Client: The target is toxin HigB-2 from Pirellulaceae: MDGDELLYFVYLDEFQDDWKSIYSDDSDELSLWALEMLIMSDPEGPPIVAGTGGLRKVRFAIAESDQGKSGGVRVCYAYFAEYHIILMMMAYPKNRKDNLSANDKAGIKKYLAITEKWLEQKSRRKPRG

The starting minibinder is: DLSPAIIALLLAADPGGVVKIKLKSSKEEKRAGKEVEVYEFELEDKNGNVFNIILRVYPRDKR

Co-folded model of the target and the binder:
């Protein structure tokens, strides 16, 4: 059974809108592929943001010069390792402050806890005959 | 082992809010010798709010 598992990247509406606001049509697919490779290389490498119960923040930078959209991008995701799911939640350019309030973090923690319970309940199998 | 539709449903559900799920598109993309399956779902909650989820699924190591 090892080695036949799939890896799922799940993109919520907010992330989709964020990504399109940061990248042009021609570069958004290539940049997304590069982001996915970065995350897949070490999905547990970025530290969990305190108070969120699982949100991780990774820096993503285009190696090209700063033609217009240069500067790093911050990407926030959650990794449900047991289910092989990477939940892509938000992205923003470096020039925005990290402004997650304690209230925002608590809301994220609640959301991730609910999501994990759901995954556990729905992934269990019972014989049906 | 989870189907893309089930994963989309699992991740869209705030406690029991999703009442409809629709597969909008399904395609395969190739990048640098890797294949990724791409699914777009439209979901509707009990209040009539509509939102989208995209799944991009990578195959794992094989023998």
């Amino acid at each position: 059974m090892d080695g036949d598992e799939l890896l799922y990247f799940v993109y919520l509406d907010e992330f989709q809108d964020d990504w399109k606001s940061i990248y042009s049509d021609d570069s958004d697919e290539l940049s997304l592929w590069a982001l996915e490779m970065l995350i897949m290389s070490d999905p547990e490498g970025p530290p969990i943001v305190a108070g969120t119960g699982g949100l991780r923040k990774v820096r993503f930078a285009i190696a090209e010069s700063d033609q217009g959209k240069s500067g790093g991008v911050r990407v926030c995701y959650a990794y449900f390792a047991e289910y092989h799911i990477i939940l892509m939640m938000m992205a923003y350019p470096k020039n925005r402050k990290d402004n997650l309030s304690a209230n925002d973090k608590a809301g994220i923690k609640k959301y991730l806890a609910i999501t994990e319970k759901w995954l556990e309940q729905k992934s269990r199998r019972k014989p049906r005959g | 082992d989870l189907s893309p539709a089930i994963i989309a449903l699992l991740l869209a559900a705030d406690p029991g809010g999703v009442v409809k799920i629709k597969l909008k598109s399904s395609k395969e993309e190739k990048r640098a010798g890797k294949e990724v399956e791409v699914y777009e779902f439209e979901l509707e909650d009990k209040n009539g709010n509509v939102f989208n989820i995209i799944l991009r699924v990578y195959p794992r190591d094989k023998r």

Consultant: Every structure and outcome here comes from computer prediction, with nothing measured in a laboratory.

Client: What does I54V/D61N do? Binder Ile54 pairs backbones with target Tyr11 and rests against Tyr11 and Gln16, while Asp61 hydrogen-bonds to the target's Gly3 backbone.

Consultant: Computed binding is about unchanged, so the starting design remains the parent. Val54 keeps the same contacts, suggesting that a smaller branched side chain suffices. Asn61 trades the Gly3 bond for contact with target Glu5.

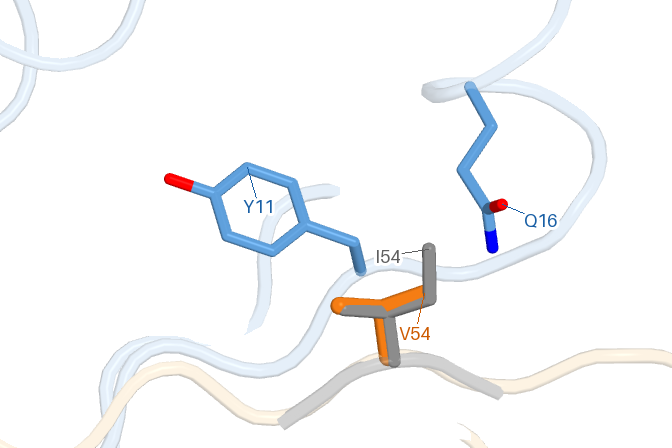
I54V beside target Tyr11 and Gln16, with the old side chain gray, the new one orange and target residues blue. In every panel, a dashed line is a polar contact in that particular model; some don't hold up in repeat predictions, and the text doesn't count them.

Client: And I53L/R60E? Binder Ile53 touches target Leu12, and Arg60 only grazes the stretch from Gly3 to Leu6.

Consultant: This mutant scores level with the parent and is set aside. Leu53 reaches target Val10 as well as Leu12, while Glu60 stays peripheral, which may explain why the charge reversal is tolerated.

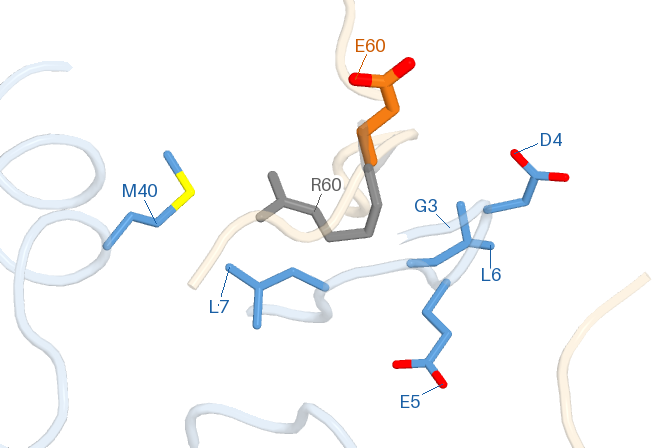
R60E near target Gly3 through Leu7 and Met40.

Client: What about R56V/V57W? Binder Arg56 pairs backbones with target Phe9, lies against Tyr11 and Leu32, and forms a salt bridge with Glu36. Val57 touches target Leu6 and Tyr8.

Consultant: The pair is predicted to impair binding. Trp57 finds no new partners, and Val56 retains only Phe9 and Tyr11. Losing arginine's reach and charge is a plausible cause, although binder Arg31 picks up Glu36 and the tryptophan could also contribute.

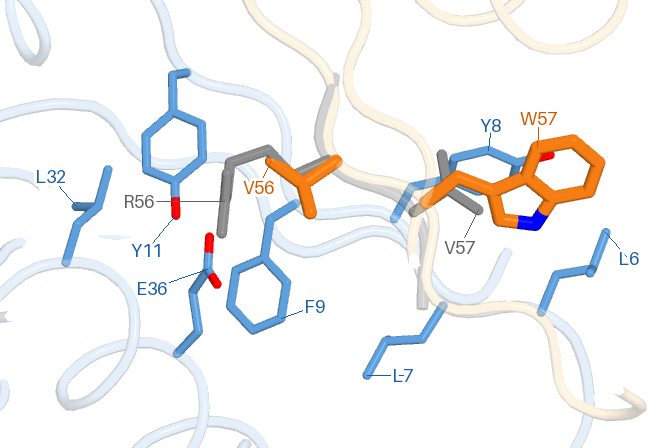
R56V/V57W with target Leu6 through Phe9, Tyr11, Leu32 and Glu36.

Client: How does V57Y/Y58M/K62S fare? Binder Val57 sits on target Leu6 and Tyr8. Tyr58 pairs backbones with target Leu7, contacts Phe9, Met37 and Met40, and hydrogen-bonds to Glu36. Lys62 brushes target Gly3.

Consultant: It scores far below the parent. The prediction gives no reliable placement for the binder, so there are no new contacts to interpret. Altering neighbors in the pairing strand may disrupt docking, but no single swap can be blamed.

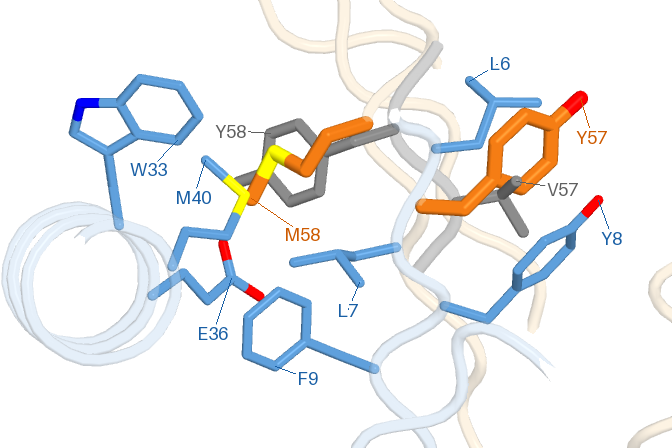
V57Y and Y58M with target Leu6 through Phe9, Trp33, Glu36 and Met40.

Client: Take A13D/R56Y. Binder Ala13 skims target Trp118, and Arg56 has its salt bridge to target Glu36.

Consultant: Computed binding goes down sharply. Tyr56 keeps target Phe9 and Tyr11 but loses Leu32 and Glu36, so a ring seems a poor substitute for a flexible, positive side chain. Asp13 makes only glancing contact with target Tyr111, and its share of the loss is unknown.

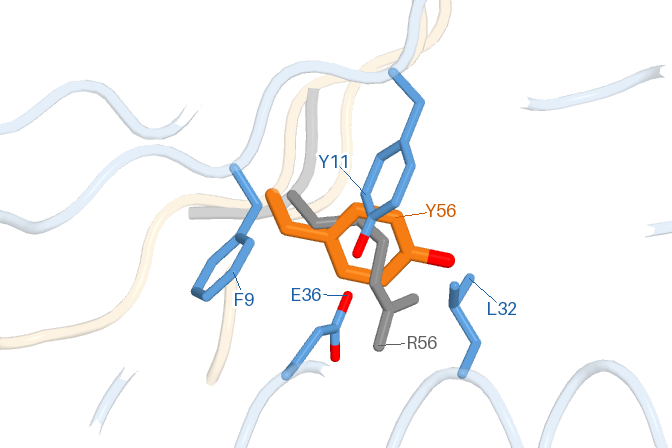
R56Y among target Phe9, Tyr11, Leu32 and Glu36.

Client: What happens with L11F/K34R? Leu11, on the binder's helix, touches target Val10, and Lys34 touches target Met37.

Consultant: These swaps are predicted to improve binding, and the mutant becomes the parent. Phe11 keeps Val10, adds target Phe80, Ile85, Leu87 and Thr115, and makes a backbone hydrogen bond to Tyr111. Arg34 still touches Met37. The ring probably fills a hydrophobic pocket better than leucine, though the swaps are not separated.

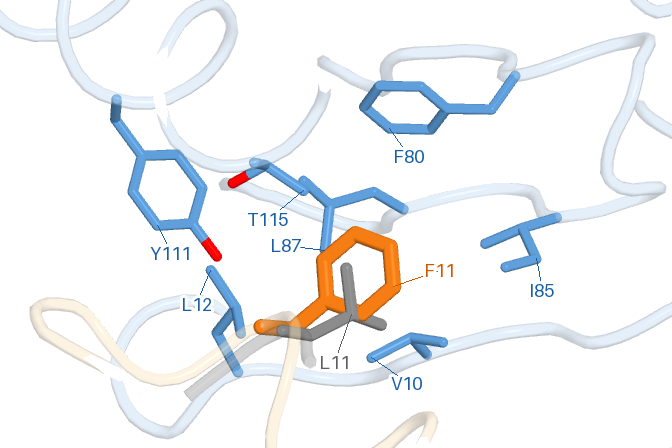
L11F amid target Val10, Leu12, Phe80, Ile85, Leu87, Tyr111 and Thr115.

Client: And G16A/E29R/D61N? Binder Gly16 is just within reach of target Trp118, and binder Glu29 of target Trp33. Asp61 now has no consistent partner.

Consultant: Computed binding goes up, and all three swaps carry forward into the parent. Ala16 settles against Trp118, and binder Arg29 forms a salt bridge with target Glu29, replacing a like charge with an opposite one. Either could help. Asn61 merely brushes target Gly3 and was part of a neutral mutant earlier, making it a less likely contributor.

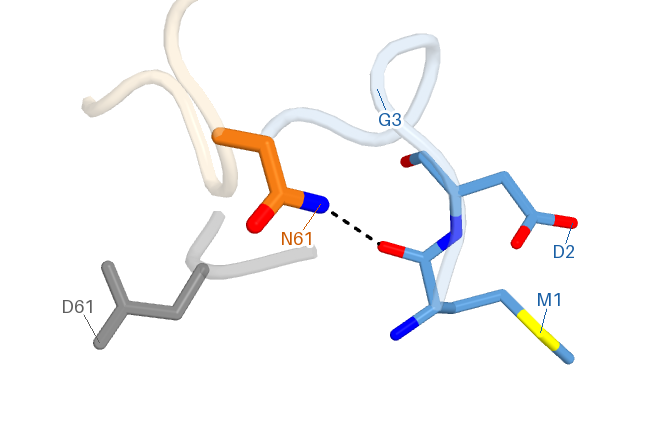
D61N near target Met1, Asp2 and Gly3.

Client: What of F51Y/R60L? Binder Phe51 grazes target Asp13. In this parent, Arg60 pairs backbones with target Glu5 and touches Glu5 and Leu6.

Consultant: The prediction hardly moves, and the parent stays. Tyr51 remains marginal. Leu60 keeps the old contacts and adds target Leu7 and His84, so extra contacts need not raise predicted affinity.

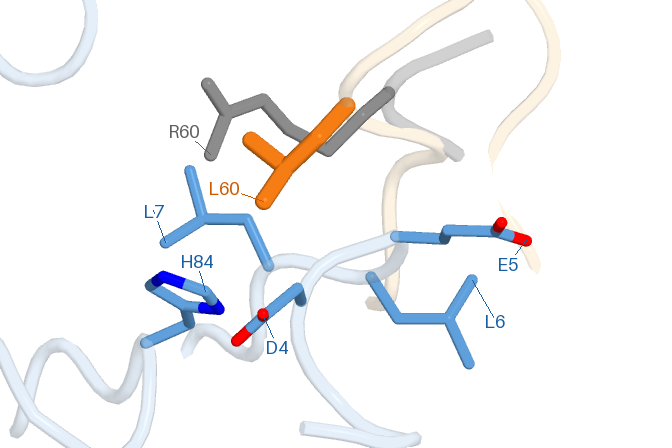
R60L beside target Asp4 through Leu7 and His84.

Client: How about F11W/I53A? Binder Phe11 occupies the pocket around target Val10, Phe80, Ile85 and Leu87, and Ile53 touches target Leu12.

Consultant: That combination is computed to be unfavorable. Trp11 loses the pocket and only skims target Trp118, while Ala53 has little hold on Leu12. Binder Ile7 and Leu10 also lose target Tyr8 and Trp118, respectively. Tryptophan may be too bulky and displace the helix, though trimming position 53 could matter too.

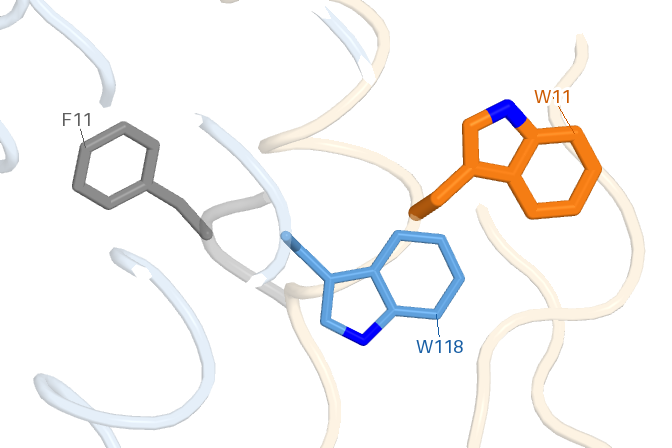
F11W near target Trp118, with the old binder laid onto the new pose.

Client: Consider N52W/Y58S. Binder Asn52 makes backbone hydrogen bonds to target Asp13 and Gln16. Tyr58 pairs with target Leu7, and its ring meets Phe9, Glu36, Met37 and Met40.

Consultant: It scores about even with the parent, which is retained. Trp52 preserves the backbone bonds, but Ser58 keeps only the Leu7 pairing. Binder Arg34 moves from target Met37 to a salt bridge with Glu36, perhaps compensating. The tyrosine ring thus seems dispensable here, and its removal alone may not explain the earlier result with Met58.

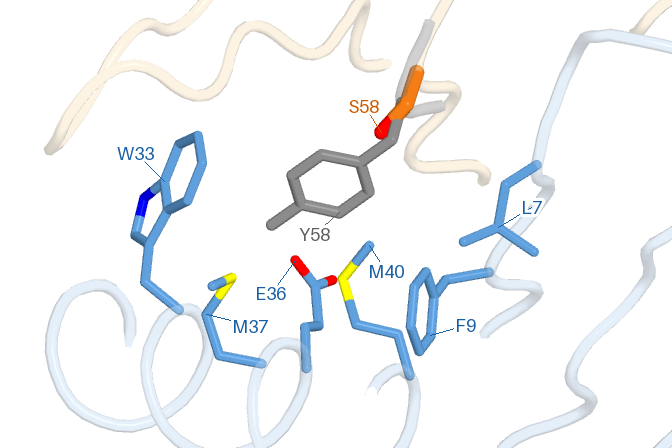
Y58S facing target Leu7, Phe9, Trp33, Glu36, Met37 and Met40.

Client: What does I54V/R56V give? Binder Ile54 lies on target Tyr11 and Gln16, and Arg56 now bridges to both target Glu29 and Glu36.

Consultant: The mutant scores below the parent. Val54 holds its contacts, whereas Val56 loses both salt bridges and target Leu32. Since I54V appeared earlier without a penalty, removing the arginine is the likelier cause.

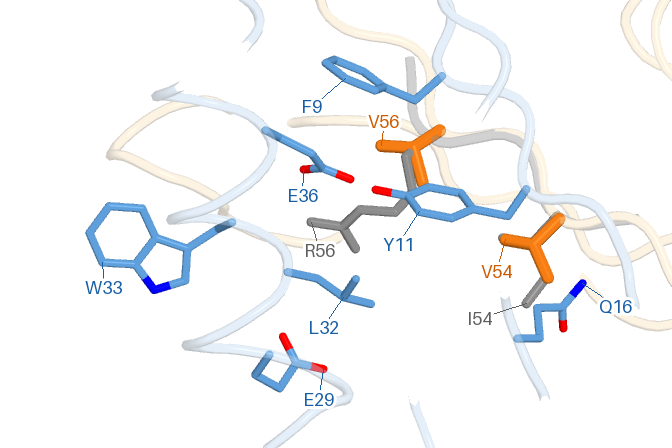
I54V/R56V with target Phe9, Tyr11, Gln16, Glu29, Leu32, Trp33 and Glu36.

Client: And D1A/L10I/L55I? Binder Asp1 is barely in contact with target Arg125. Leu10 rests on target Trp118, Leu119 and Lys122, and Leu55 on Val10.

Consultant: Computed binding goes down. Ile10 has no lasting contact, Ile55 only grazes target Tyr8 through Val10, and Ala1 brushes Leu6 and Tyr8. Binder Phe11 also loses Val10. Isoleucine branches nearer the backbone than leucine, which may spoil the fit at either site.

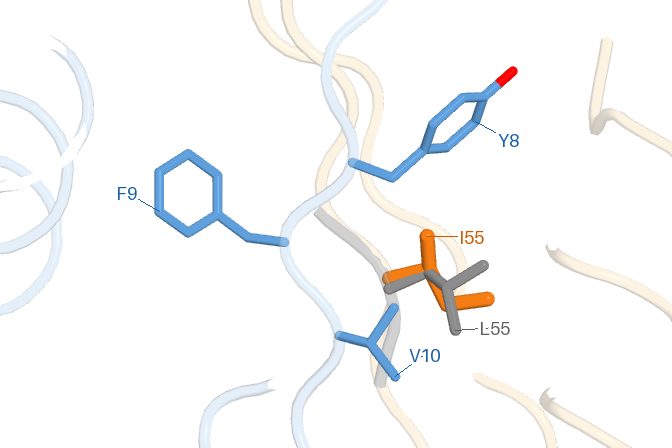
L55I beside target Tyr8, Phe9 and Val10.

Client: What about F51P/R63E? Binder Phe51 lightly touches target Asp13, and Arg63 has no regular partner.

Consultant: The swaps are predicted to be roughly neutral and are not kept. Pro51 still grazes Asp13, and Glu63 stays unengaged. Both positions probably lie too far toward the edge to matter much.

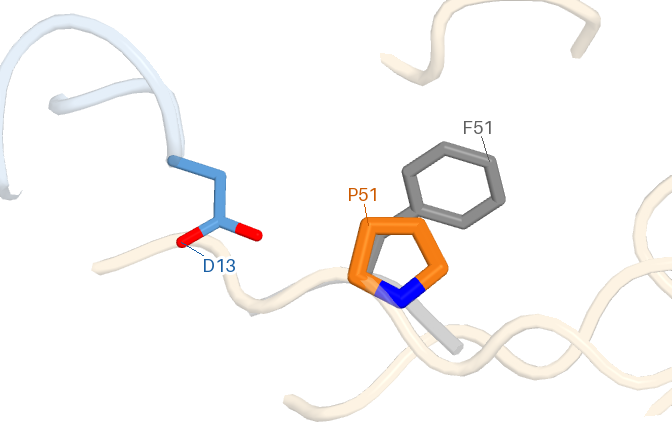
F51P near target Asp13.

Client: How does D1S/R31Y/A32V do? Binder Asp1 skims target Arg125, Arg31 lies against target Leu30 and Trp33, and Ala32 makes no dependable contact.

Consultant: Together they are predicted to impair binding. Tyr31 adds a hydrogen bond to target Glu29, Val32 meets Trp33, and Ser1 is free. However, the binder shifts, and its Leu2, Ile7 and Leu10 lose target Lys122, Tyr8 and Trp118, respectively. Those losses may outweigh the local gains, but which swap causes the shift is unclear.

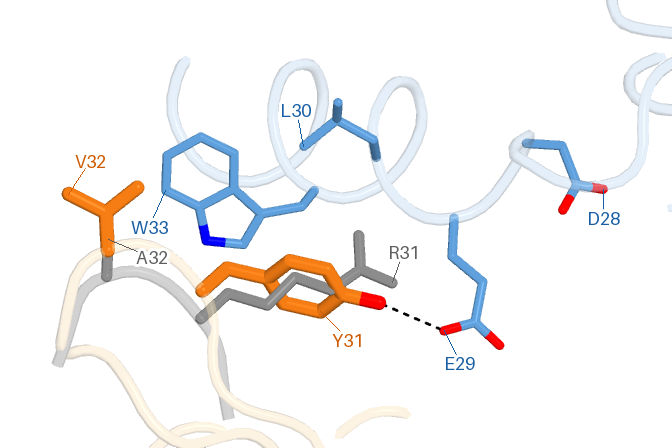
R31Y and A32V with target Asp28, Glu29, Leu30 and Trp33.

Client: What happens with R31D/R56Y? Binder Arg31 touches target Leu30 and Trp33, while Arg56 reaches target Leu32, Glu29 and Glu36.

Consultant: This is computed to be strongly unfavorable. Asp31 keeps only Trp33, and Tyr56 loses Leu32 and both salt bridges. Removing two positive charges and adding a negative one probably suits this acidic patch poorly. Every mutant lacking Arg56 has scored below its parent, albeit always with another swap present.

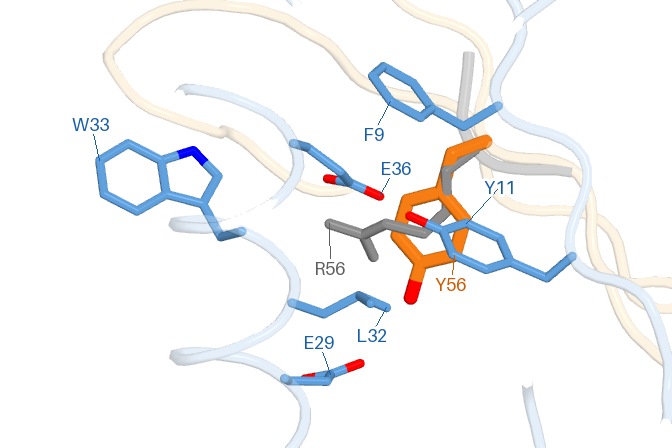
R56Y with target Phe9, Tyr11, Glu29, Leu32, Trp33 and Glu36.

Client: And R31Y/R60L? Binder Arg31 sits on target Leu30 and Trp33, and Arg60 runs alongside target Glu5 and Leu6.

Consultant: It scores above the parent and replaces it. Tyr31 keeps both partners and hydrogen-bonds to target Glu29 and the Asp28 backbone. Leu60 again adds target Leu7 and His84. Binder Lys27 gains a salt bridge to target Glu29, and Arg29 a bond to the Asp28 backbone. That polar network may explain the gain, but Tyr31 appeared in a lower-scoring mutant and Leu60 in a neutral one, so any benefit seems to depend on the accompanying swaps.

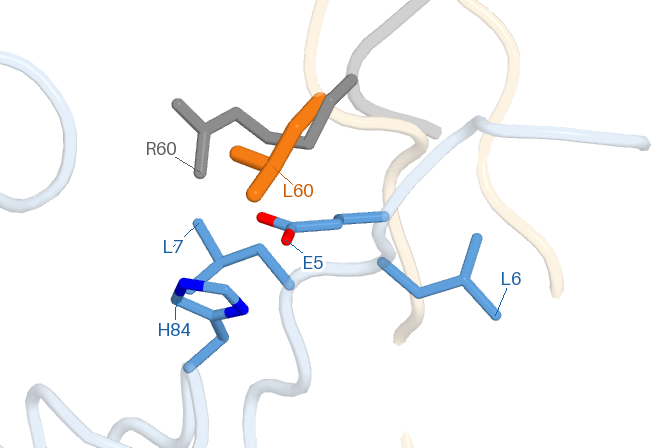
R60L alongside target Glu5, Leu6, Leu7 and His84.

Client: Which design is best overall?

Consultant: That mutant, carrying L11F/G16A/E29R/R31Y/K34R/R60L/D61N relative to the start. Its predicted binding is far better than the starting design's, and its interface is modelled with confidence.

Its sequence is: DLSPAIIALLFAADPAGVVKIKLKSSKERKYAGREVEVYEFELEDKNGNVFNIILRVYPLNKR

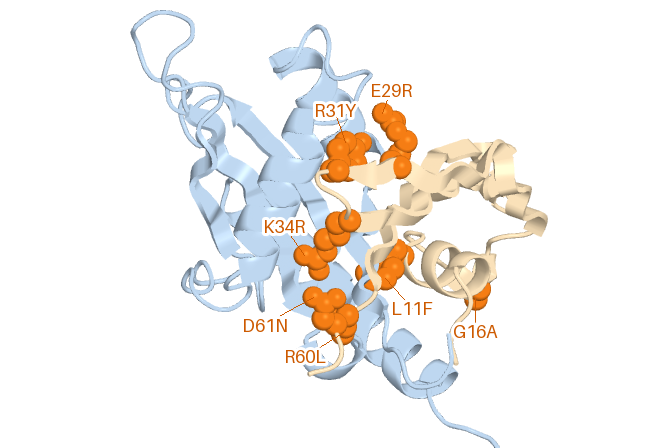
The final complex, with the target pale blue, the binder pale orange and side chains that differ from the start as orange spheres.

Client: So what does this target want from a binder?

Consultant: The predictions favor a strand whose positions 54, 56 and 58 pair backbones with target Tyr11, Phe9 and Leu7, beside a helix supplying hydrophobic side chains. They favor phenylalanine at binder position 11 for the pocket around target Phe80, Ile85 and Leu87, leucine at 10 and alanine at 16 against target Trp118, and leucine at 55 against Val10.

For the target's acidic patch at Asp28, Glu29 and Glu36, they favor arginine at binder positions 56 and 29, with Tyr31 as a hydrogen-bonding partner when accompanied by Leu60. Binder positions 51, 61 and 63 look permissive, and 54 and 58 can accept smaller side chains in some combinations.

As far as combined swaps can show, the things to avoid are replacing Arg56, putting tryptophan at 11, exchanging the interface leucines at 10 and 55 for isoleucine, adding negative charge near the acidic patch, and gaining local contacts at the cost of the helix's position.